# Reshaping a nanobody against a bacterial DUF2249 protein

The target, a bacterial DUF2249 domain-containing protein: MQTYAKVINVPDFPPKEKHPTIFNGFDELASGEMMMIVNDHDPRPLLYQFMLERPEQFSWEYLEEGPETWKVAISKK

The starting nanobody: QVQLVESGGALVQPGGSLRLSCAASGFTLVPMIVRWYRQAPGKEREWVAGMIMKVDFTSYEDSVKGRFTISRDDARNTVYLQMNSLKPEDTAVYYCNVKKKRNYWGQGTQVTVSS

Computed backbone of the complex, before any changes:
Amino acid sequence: MQTYAKVINVPDFPPKEKHPTIFNGFDELASGEMMMIVNDHDPRPLLYQFMLERPEQFSWEYLEEGPETWKVAISKK
Amino acid sequence: QVQLVESGGALVQPGGSLRLSCAASGFTLVPMIVRWYRQAPGKEREWVAGMIMKVDFTSYEDSVKGRFTISRDDARNTVYLQMNSLKPEDTAVYYCNVKKKRNYWGQGTQVTVSS
Repeated sequence: MQTYAKVINVPDFPPKEKHPTIFNGFDELASGEMMMIVNDHDPRPLLYQFMLERPEQFSWEYLEEGPETWKVAISKK
Repeated sequence: QVQLVESGGALVQPGGSLRLSCAASGFTLVPMIVRWYRQAPGKEREWVAGMIMKVDFTSYEDSVKGRFTISRDDARNTVYLQMNSLKPEDTAVYYCNVKKKRNYWGQGTQVTVSS
């Protein structure tokens, strides 16, 4: 059974708050926990930010790939 | 043999500019992820900026955003960090990093921003 420690609906946040909200949420995860990101477009740029800023600390799985709703599970290693 | 070499560090006045280079030998940067870090005396090494070379995506730490810019010259197998509007708090040894199976680091290049 998949349970998410956090669910973040990214469109709910102003642009300046998106990165800190997501990354603070990730940093608060315990090892082995996961969070879900819900977005209205492909969050691929967020994947790239994780690859640059949290190398080797996460895994990324698309749960839903649009066209209107995109969902990604981000797990903390 | 794999090697990263940073260069371009110097003493510069506040408000000045520098361009750092990270030149790779023994492997090609283009499929890699290149990160710039810096370490001031007595502080931990901190991430400054990075580029995912394959998709030409860049990102910057908030305190340098708008002042620092990563660029590349694939023919020279080199990544650059253009640093503008330099401040005393930018004083540090700057390192480039590439991760394959393990982390590769250069020896670092000293940037000093002082009157």

Residues are numbered sequentially along each chain, without an antibody numbering scheme. Nothing was tested at the bench: all structures and effects on binding are model predictions.

The target site comprised the helical residues Pro45, Tyr48, Gln49, Met51, Leu52 and Glu53, followed by Pro55 and Glu56 in a loop. The nanobody covered it with Ile52, Val55 and Phe57 from CDR2, Arg35 from CDR1, Lys99 from CDR3 and Trp47 from the framework. Each candidate was built on, and compared with, the best design so far, called the template.

## 1. p.Ser59Thr

In the p.Ser59Thr variant, the predicted interaction with the target was weakened. Ser59 in CDR2 had only grazed the target's Gln49, Leu52 and Glu53, yet threonine left the complex without a reliable pose. Its extra methyl group may have crowded this edge of the interface. Serine stayed.

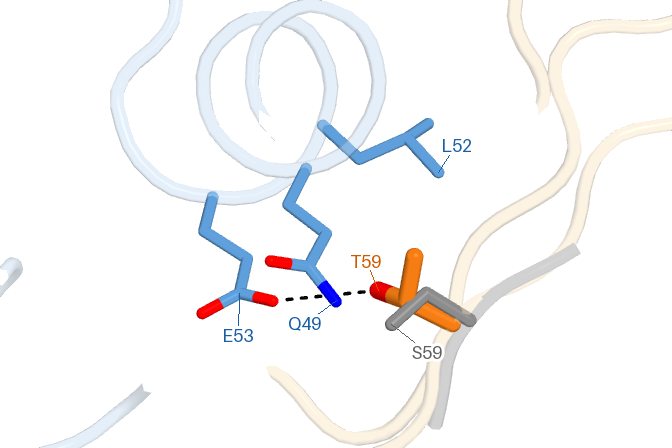
The p.Ser59Thr mutation, with the old side chain in gray, the new one in orange and target Gln49, Leu52 and Glu53 in blue. Each close-up shows one of several predicted models, with close polar atoms joined by dashes; only those that persist from model to model count as bonds in the text.

## 2. p.Ile52Val, p.Lys101Gly and p.Asn103Ile

This triple variant was predicted to perform better than the template, and replaced it. In CDR2, the shorter Val52 still rested on target Tyr48 and Leu52 but no longer reached Met51. In CDR3, position 101 made no lasting contact as lysine or glycine, whereas Ile103 settled against target Pro55 and Glu56, which asparagine had not engaged. Nonpolar packing against a proline ring is a plausible benefit, but no single mutation could be credited.

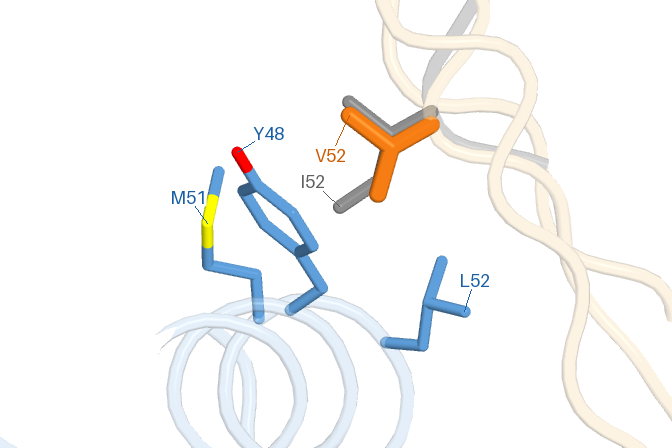
The p.Ile52Val mutation beside target Tyr48, Met51 and Leu52.

## 3. p.Ile33Tyr

With p.Ile33Tyr, the computed affinity fell. Both side chains at this CDR1 position leaned on target Met51, so the contacts did not explain the loss. A compact aliphatic group may fit there more easily than a large ring. Isoleucine was retained.

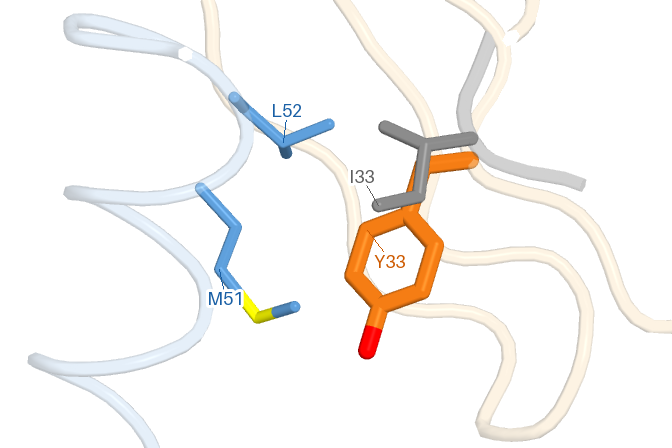
The p.Ile33Tyr mutation near target Met51 and Leu52.

## 4. p.Ile33Leu, p.Arg35Lys and p.Val52Pro

In this triple variant, the modelled interaction was greatly weakened, and the template stood. No dependable pose emerged. Previously, Ile33 had touched target Met51, Val52 had met Tyr48 and Leu52, and Arg35 had hydrogen-bonded to the backbone of Met51 and Leu52 while lying against Leu52 and Pro55. Lysine keeps the charge but lacks arginine's forked hydrogen-bonding group, and proline can distort a strand. Any of the three mutations might have contributed.

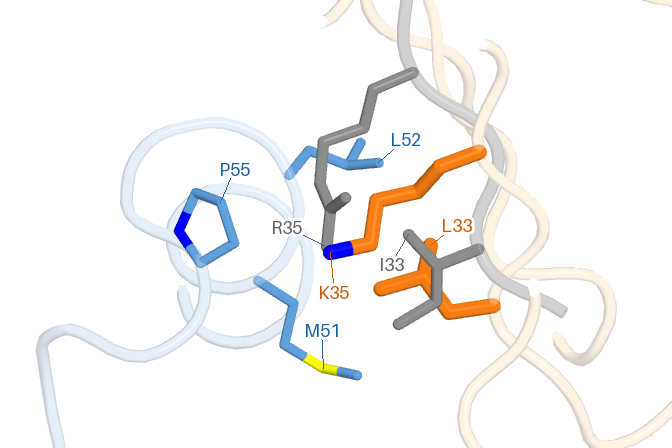
The p.Arg35Lys and p.Ile33Leu mutations with target Met51, Leu52 and Pro55.

## 5. p.Phe57Met

Against the target, the p.Phe57Met variant was predicted to perform far worse than the template, and was dropped. The CDR2 phenylalanine had spanned target Pro45, Tyr48, Gln49 and Leu52; with methionine, the nanobody could not be placed with confidence. Hydrophobicity alone seemed insufficient, probably because a flexible chain cannot supply a ring's broad, rigid face.

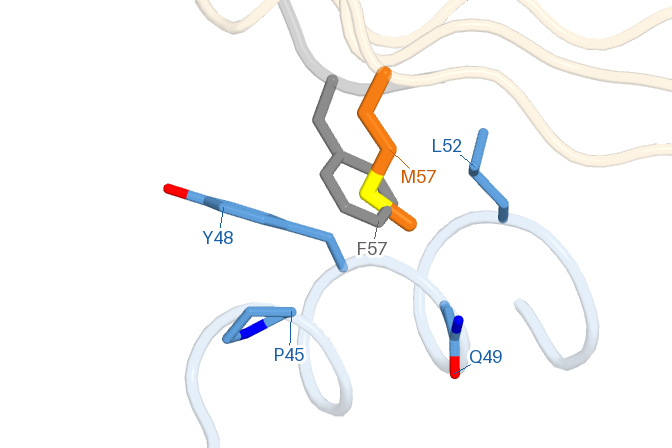
The p.Phe57Met mutation among target Pro45, Tyr48, Gln49 and Leu52.

## 6. p.Ser59Tyr

With p.Ser59Tyr, the expected affinity dropped sharply. Serine's light contact with target Gln49, Leu52 and Glu53 gave way to an uncertain binding mode. Threonine and tyrosine both keep a hydroxyl group while adding bulk, which suggested a shortage of room. The template was unchanged.

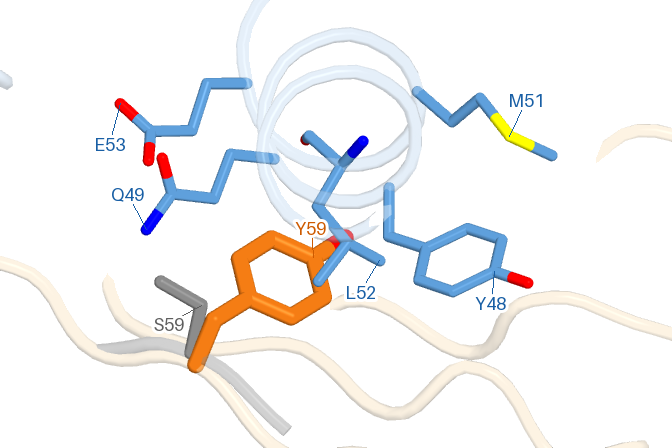
The p.Ser59Tyr variant overlaid on the earlier design's pose, with target Tyr48, Gln49, Met51, Leu52 and Glu53.

## 7. p.Val34Met

In the p.Val34Met variant, the predicted interaction was essentially preserved. Either residue at this CDR1 position only brushed target Leu52, so the longer chain apparently added no useful surface. Valine was kept.

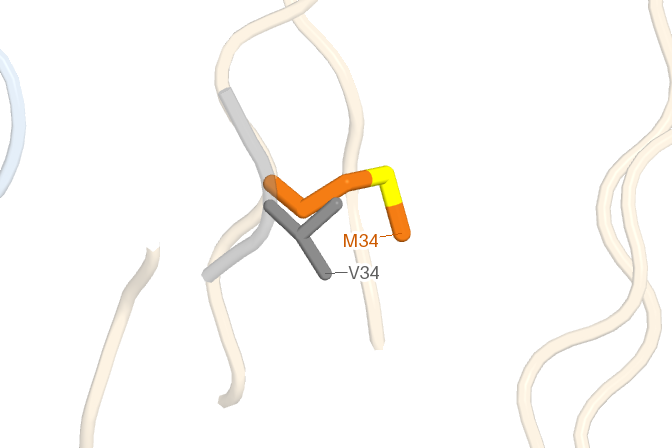
The p.Val34Met mutation, with no target residue close enough to draw.

## 8. p.Val55Ser

The p.Val55Ser variant performed worse than the template in the model. Serine still lay against target Tyr48, as the CDR2 valine had, but a small polar group probably covered the aromatic ring less well than valine's methyl groups. The mutation was discarded.

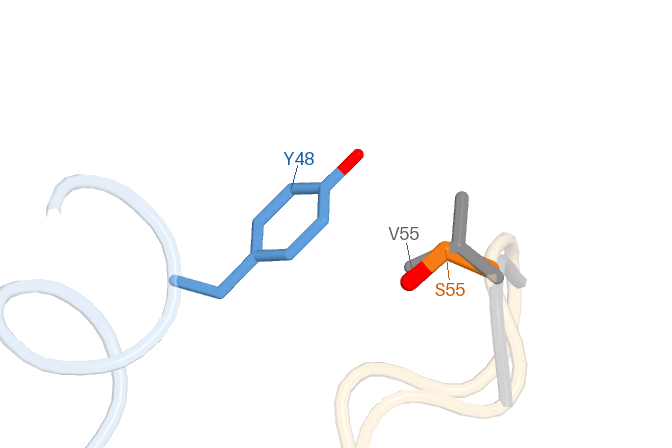
The p.Val55Ser mutation next to target Tyr48.

## 9. p.Val52Leu

With p.Val52Leu, the predicted affinity declined, so valine remained. Leucine reached target Met51 in addition to Tyr48 and Leu52, but the nanobody's Phe57 lost its contact with target Pro45. The larger side chain may have nudged CDR2 out of place: a contact gained at one position can cost a neighbor its fit.

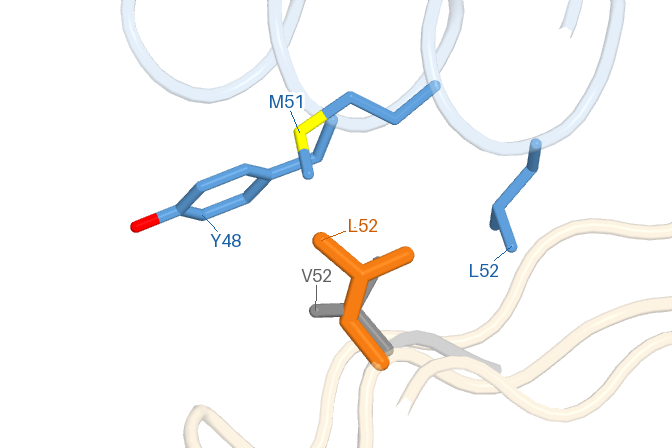
The p.Val52Leu mutation beside target Tyr48, Met51 and Leu52.

## 10. p.Lys99Gln

In the p.Lys99Gln variant, the computed interaction was strengthened, and this candidate became the template. Lys99 in CDR3 had lain against target Glu56 and formed a salt bridge with it, whereas glutamine merely skimmed Pro55 and Glu56. The contacts alone did not account for the gain. One possibility is that the ion pair repaid little of the cost of desolvating and immobilizing a lysine.

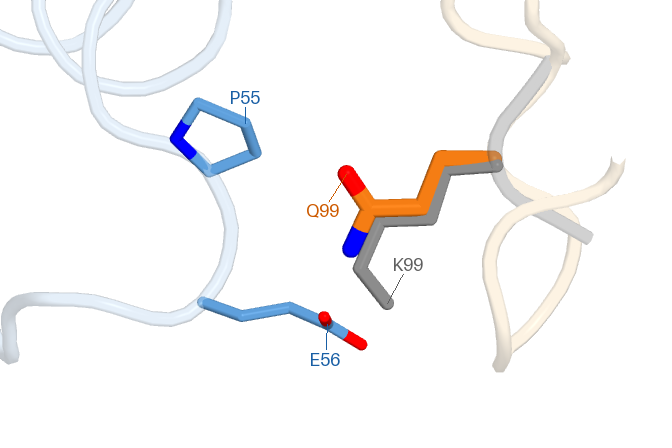
The p.Lys99Gln mutation near target Pro55 and Glu56.

## 11. p.Val30Ser

The p.Val30Ser variant was predicted to outperform the template and was carried forward. Neither residue at this CDR1 position touched the target consistently, so any benefit was presumably indirect, perhaps through the shape of the loop.

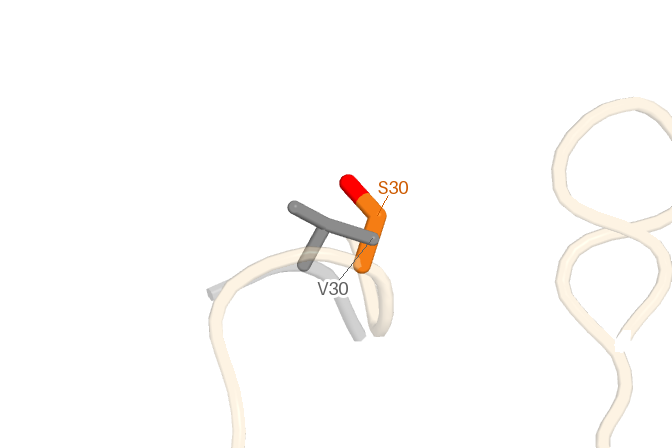
The p.Val30Ser mutation, with no target residue near enough to show.

## 12. p.Arg35Tyr, p.Val55Thr and p.Ser59Arg

With these three mutations, the modelled affinity fell steeply, and none was kept. The pose became unreliable. The candidate had given up the arginine that bonded to the backbone of target Met51 and Leu52, put a polar group in place of a valine methyl near target Tyr48, and enlarged position 59. Each was a plausible liability, but their effects could not be separated.

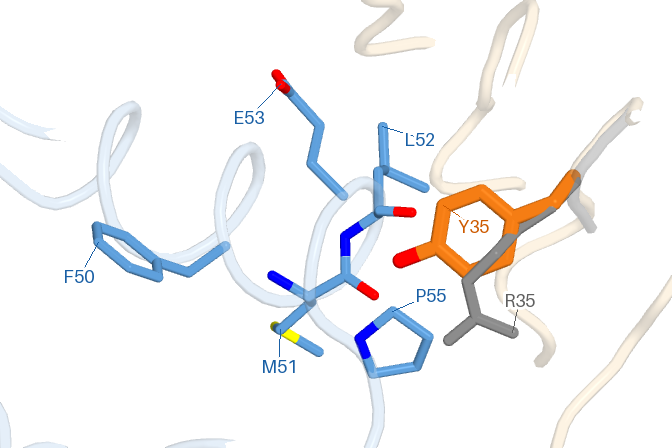
The p.Arg35Tyr mutation, with the variant overlaid on the earlier design's pose beside target Phe50, Met51, Leu52, Glu53 and Pro55.

## 13. p.Lys54Ser

In the p.Lys54Ser variant, the predicted interaction was about the same. This CDR2 position had no stable target contact before or after, and its charge seemed to matter little. The template kept lysine.

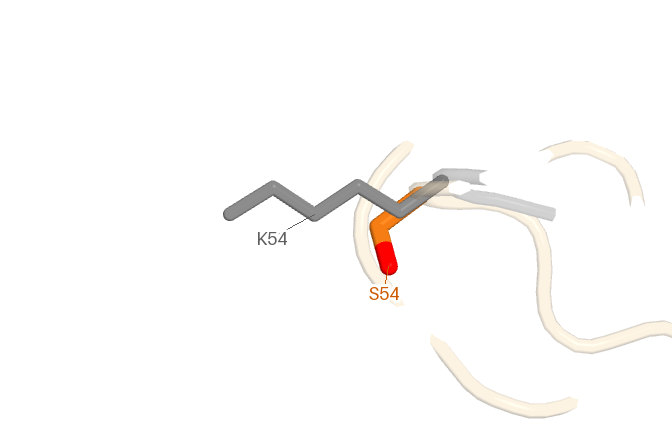
The p.Lys54Ser mutation, with no target residue within drawing range.

## 14. p.Met32Ala

Against the target, the p.Met32Ala variant was computed to perform better than the template, and took its place. Neither methionine nor alanine engaged the target steadily, leaving the gain unexplained by contacts. Trimming this side chain may have helped CDR1 present the neighboring Ile33.

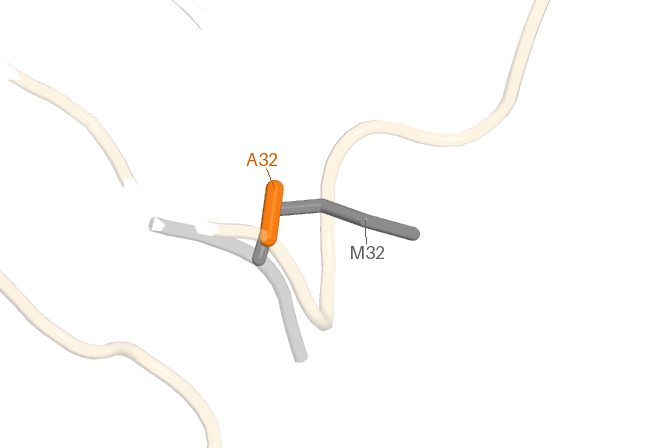
The p.Met32Ala mutation, with no target residue close enough to appear.

## 15. p.Phe57Leu

With p.Phe57Leu, the predicted affinity dropped markedly, and phenylalanine stayed. Leucine held on to target Tyr48 but lost Pro45, Gln49 and Leu52. Together with the methionine candidate, this suggested that a broad ring was needed to bridge successive turns of the target helix.

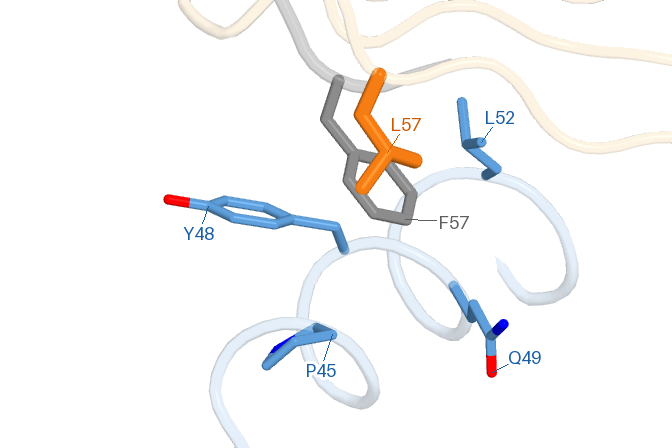
The p.Phe57Leu mutation among target Pro45, Tyr48, Gln49 and Leu52.

## 16. p.Gly50Leu

In the p.Gly50Leu variant, the expected interaction was severely weakened. Gly50 in CDR2 had made only slight contact with target Leu52, and no credible pose was found with leucine. Having no side chain, glycine probably left the space that the target's leucine needed. It was retained.

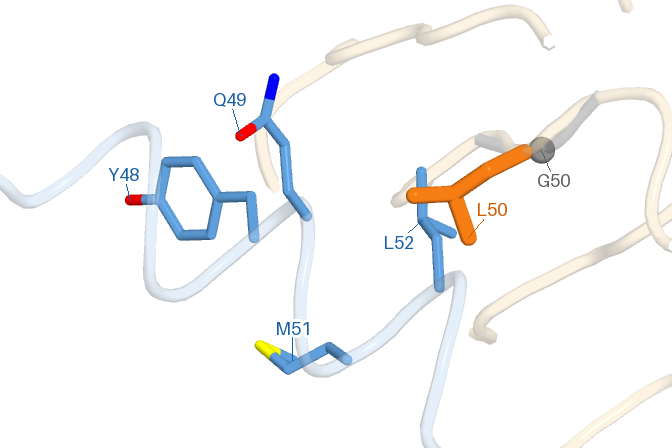
The p.Gly50Leu variant overlaid on the earlier design's pose, with target Tyr48, Gln49, Met51 and Leu52.

## 17. p.Val34Trp

The p.Val34Trp variant was predicted to perform worse than the template, and was set aside. Contact with target Leu52 remained marginal and offered no explanation. Since methionine had been tolerated, the much bulkier indole may have strained the nanobody's own packing.

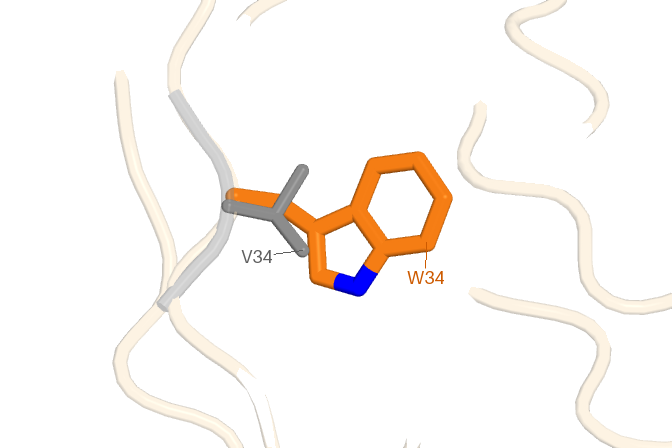
The p.Val34Trp mutation, with no target residue close enough to be shown.

## The resulting design

The best design was candidate 14, carrying p.Val30Ser, p.Met32Ala, p.Ile52Val, p.Lys99Gln, p.Lys101Gly and p.Asn103Ile. It was predicted to bind far better than the starting nanobody, with a confidently modelled interface.

Its sequence: QVQLVESGGALVQPGGSLRLSCAASGFTLSPAIVRWYRQAPGKEREWVAGMVMKVDFTSYEDSVKGRFTISRDDARNTVYLQMNSLKPEDTAVYYCNVQKGRIYWGQGTQVTVSS

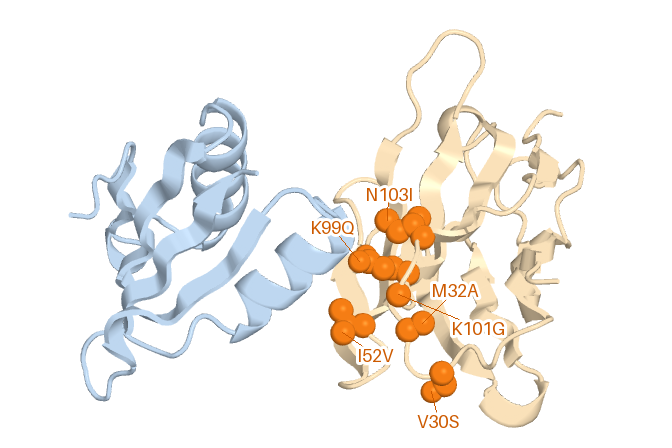
The whole final complex, with the target in pale blue, the nanobody in pale orange and side chains differing from the start as orange spheres.

## What this target wants from a binder

The predictions favored close, largely nonpolar packing around the target's Tyr48, Met51 and Leu52. On the nanobody, that meant a broad aromatic ring at 57, valine rather than leucine at 52, a nonpolar valine at 55 and isoleucine rather than tyrosine at 33.

Arg35 hydrogen-bonded to the backbone of target Met51 and Leu52, and in the final model Trp47 bonded to that of Leu52 while resting on Leu52 and Glu53. Both looked worth preserving, although Arg35 was never changed alone and Trp47 was never changed. Near target Glu56, the models preferred neutral Gln99 to a salt-bridging lysine; Ile103 also packed there, though its own contribution was not isolated. Away from the interface, they favored the smaller Ser30 and Ala32.

The predictions argued against enlarging Gly50 or Ser59, placing tryptophan at 34, or trading Phe57 for a nonaromatic side chain. Where a small residue only just reached the target, it appeared to be making room for it.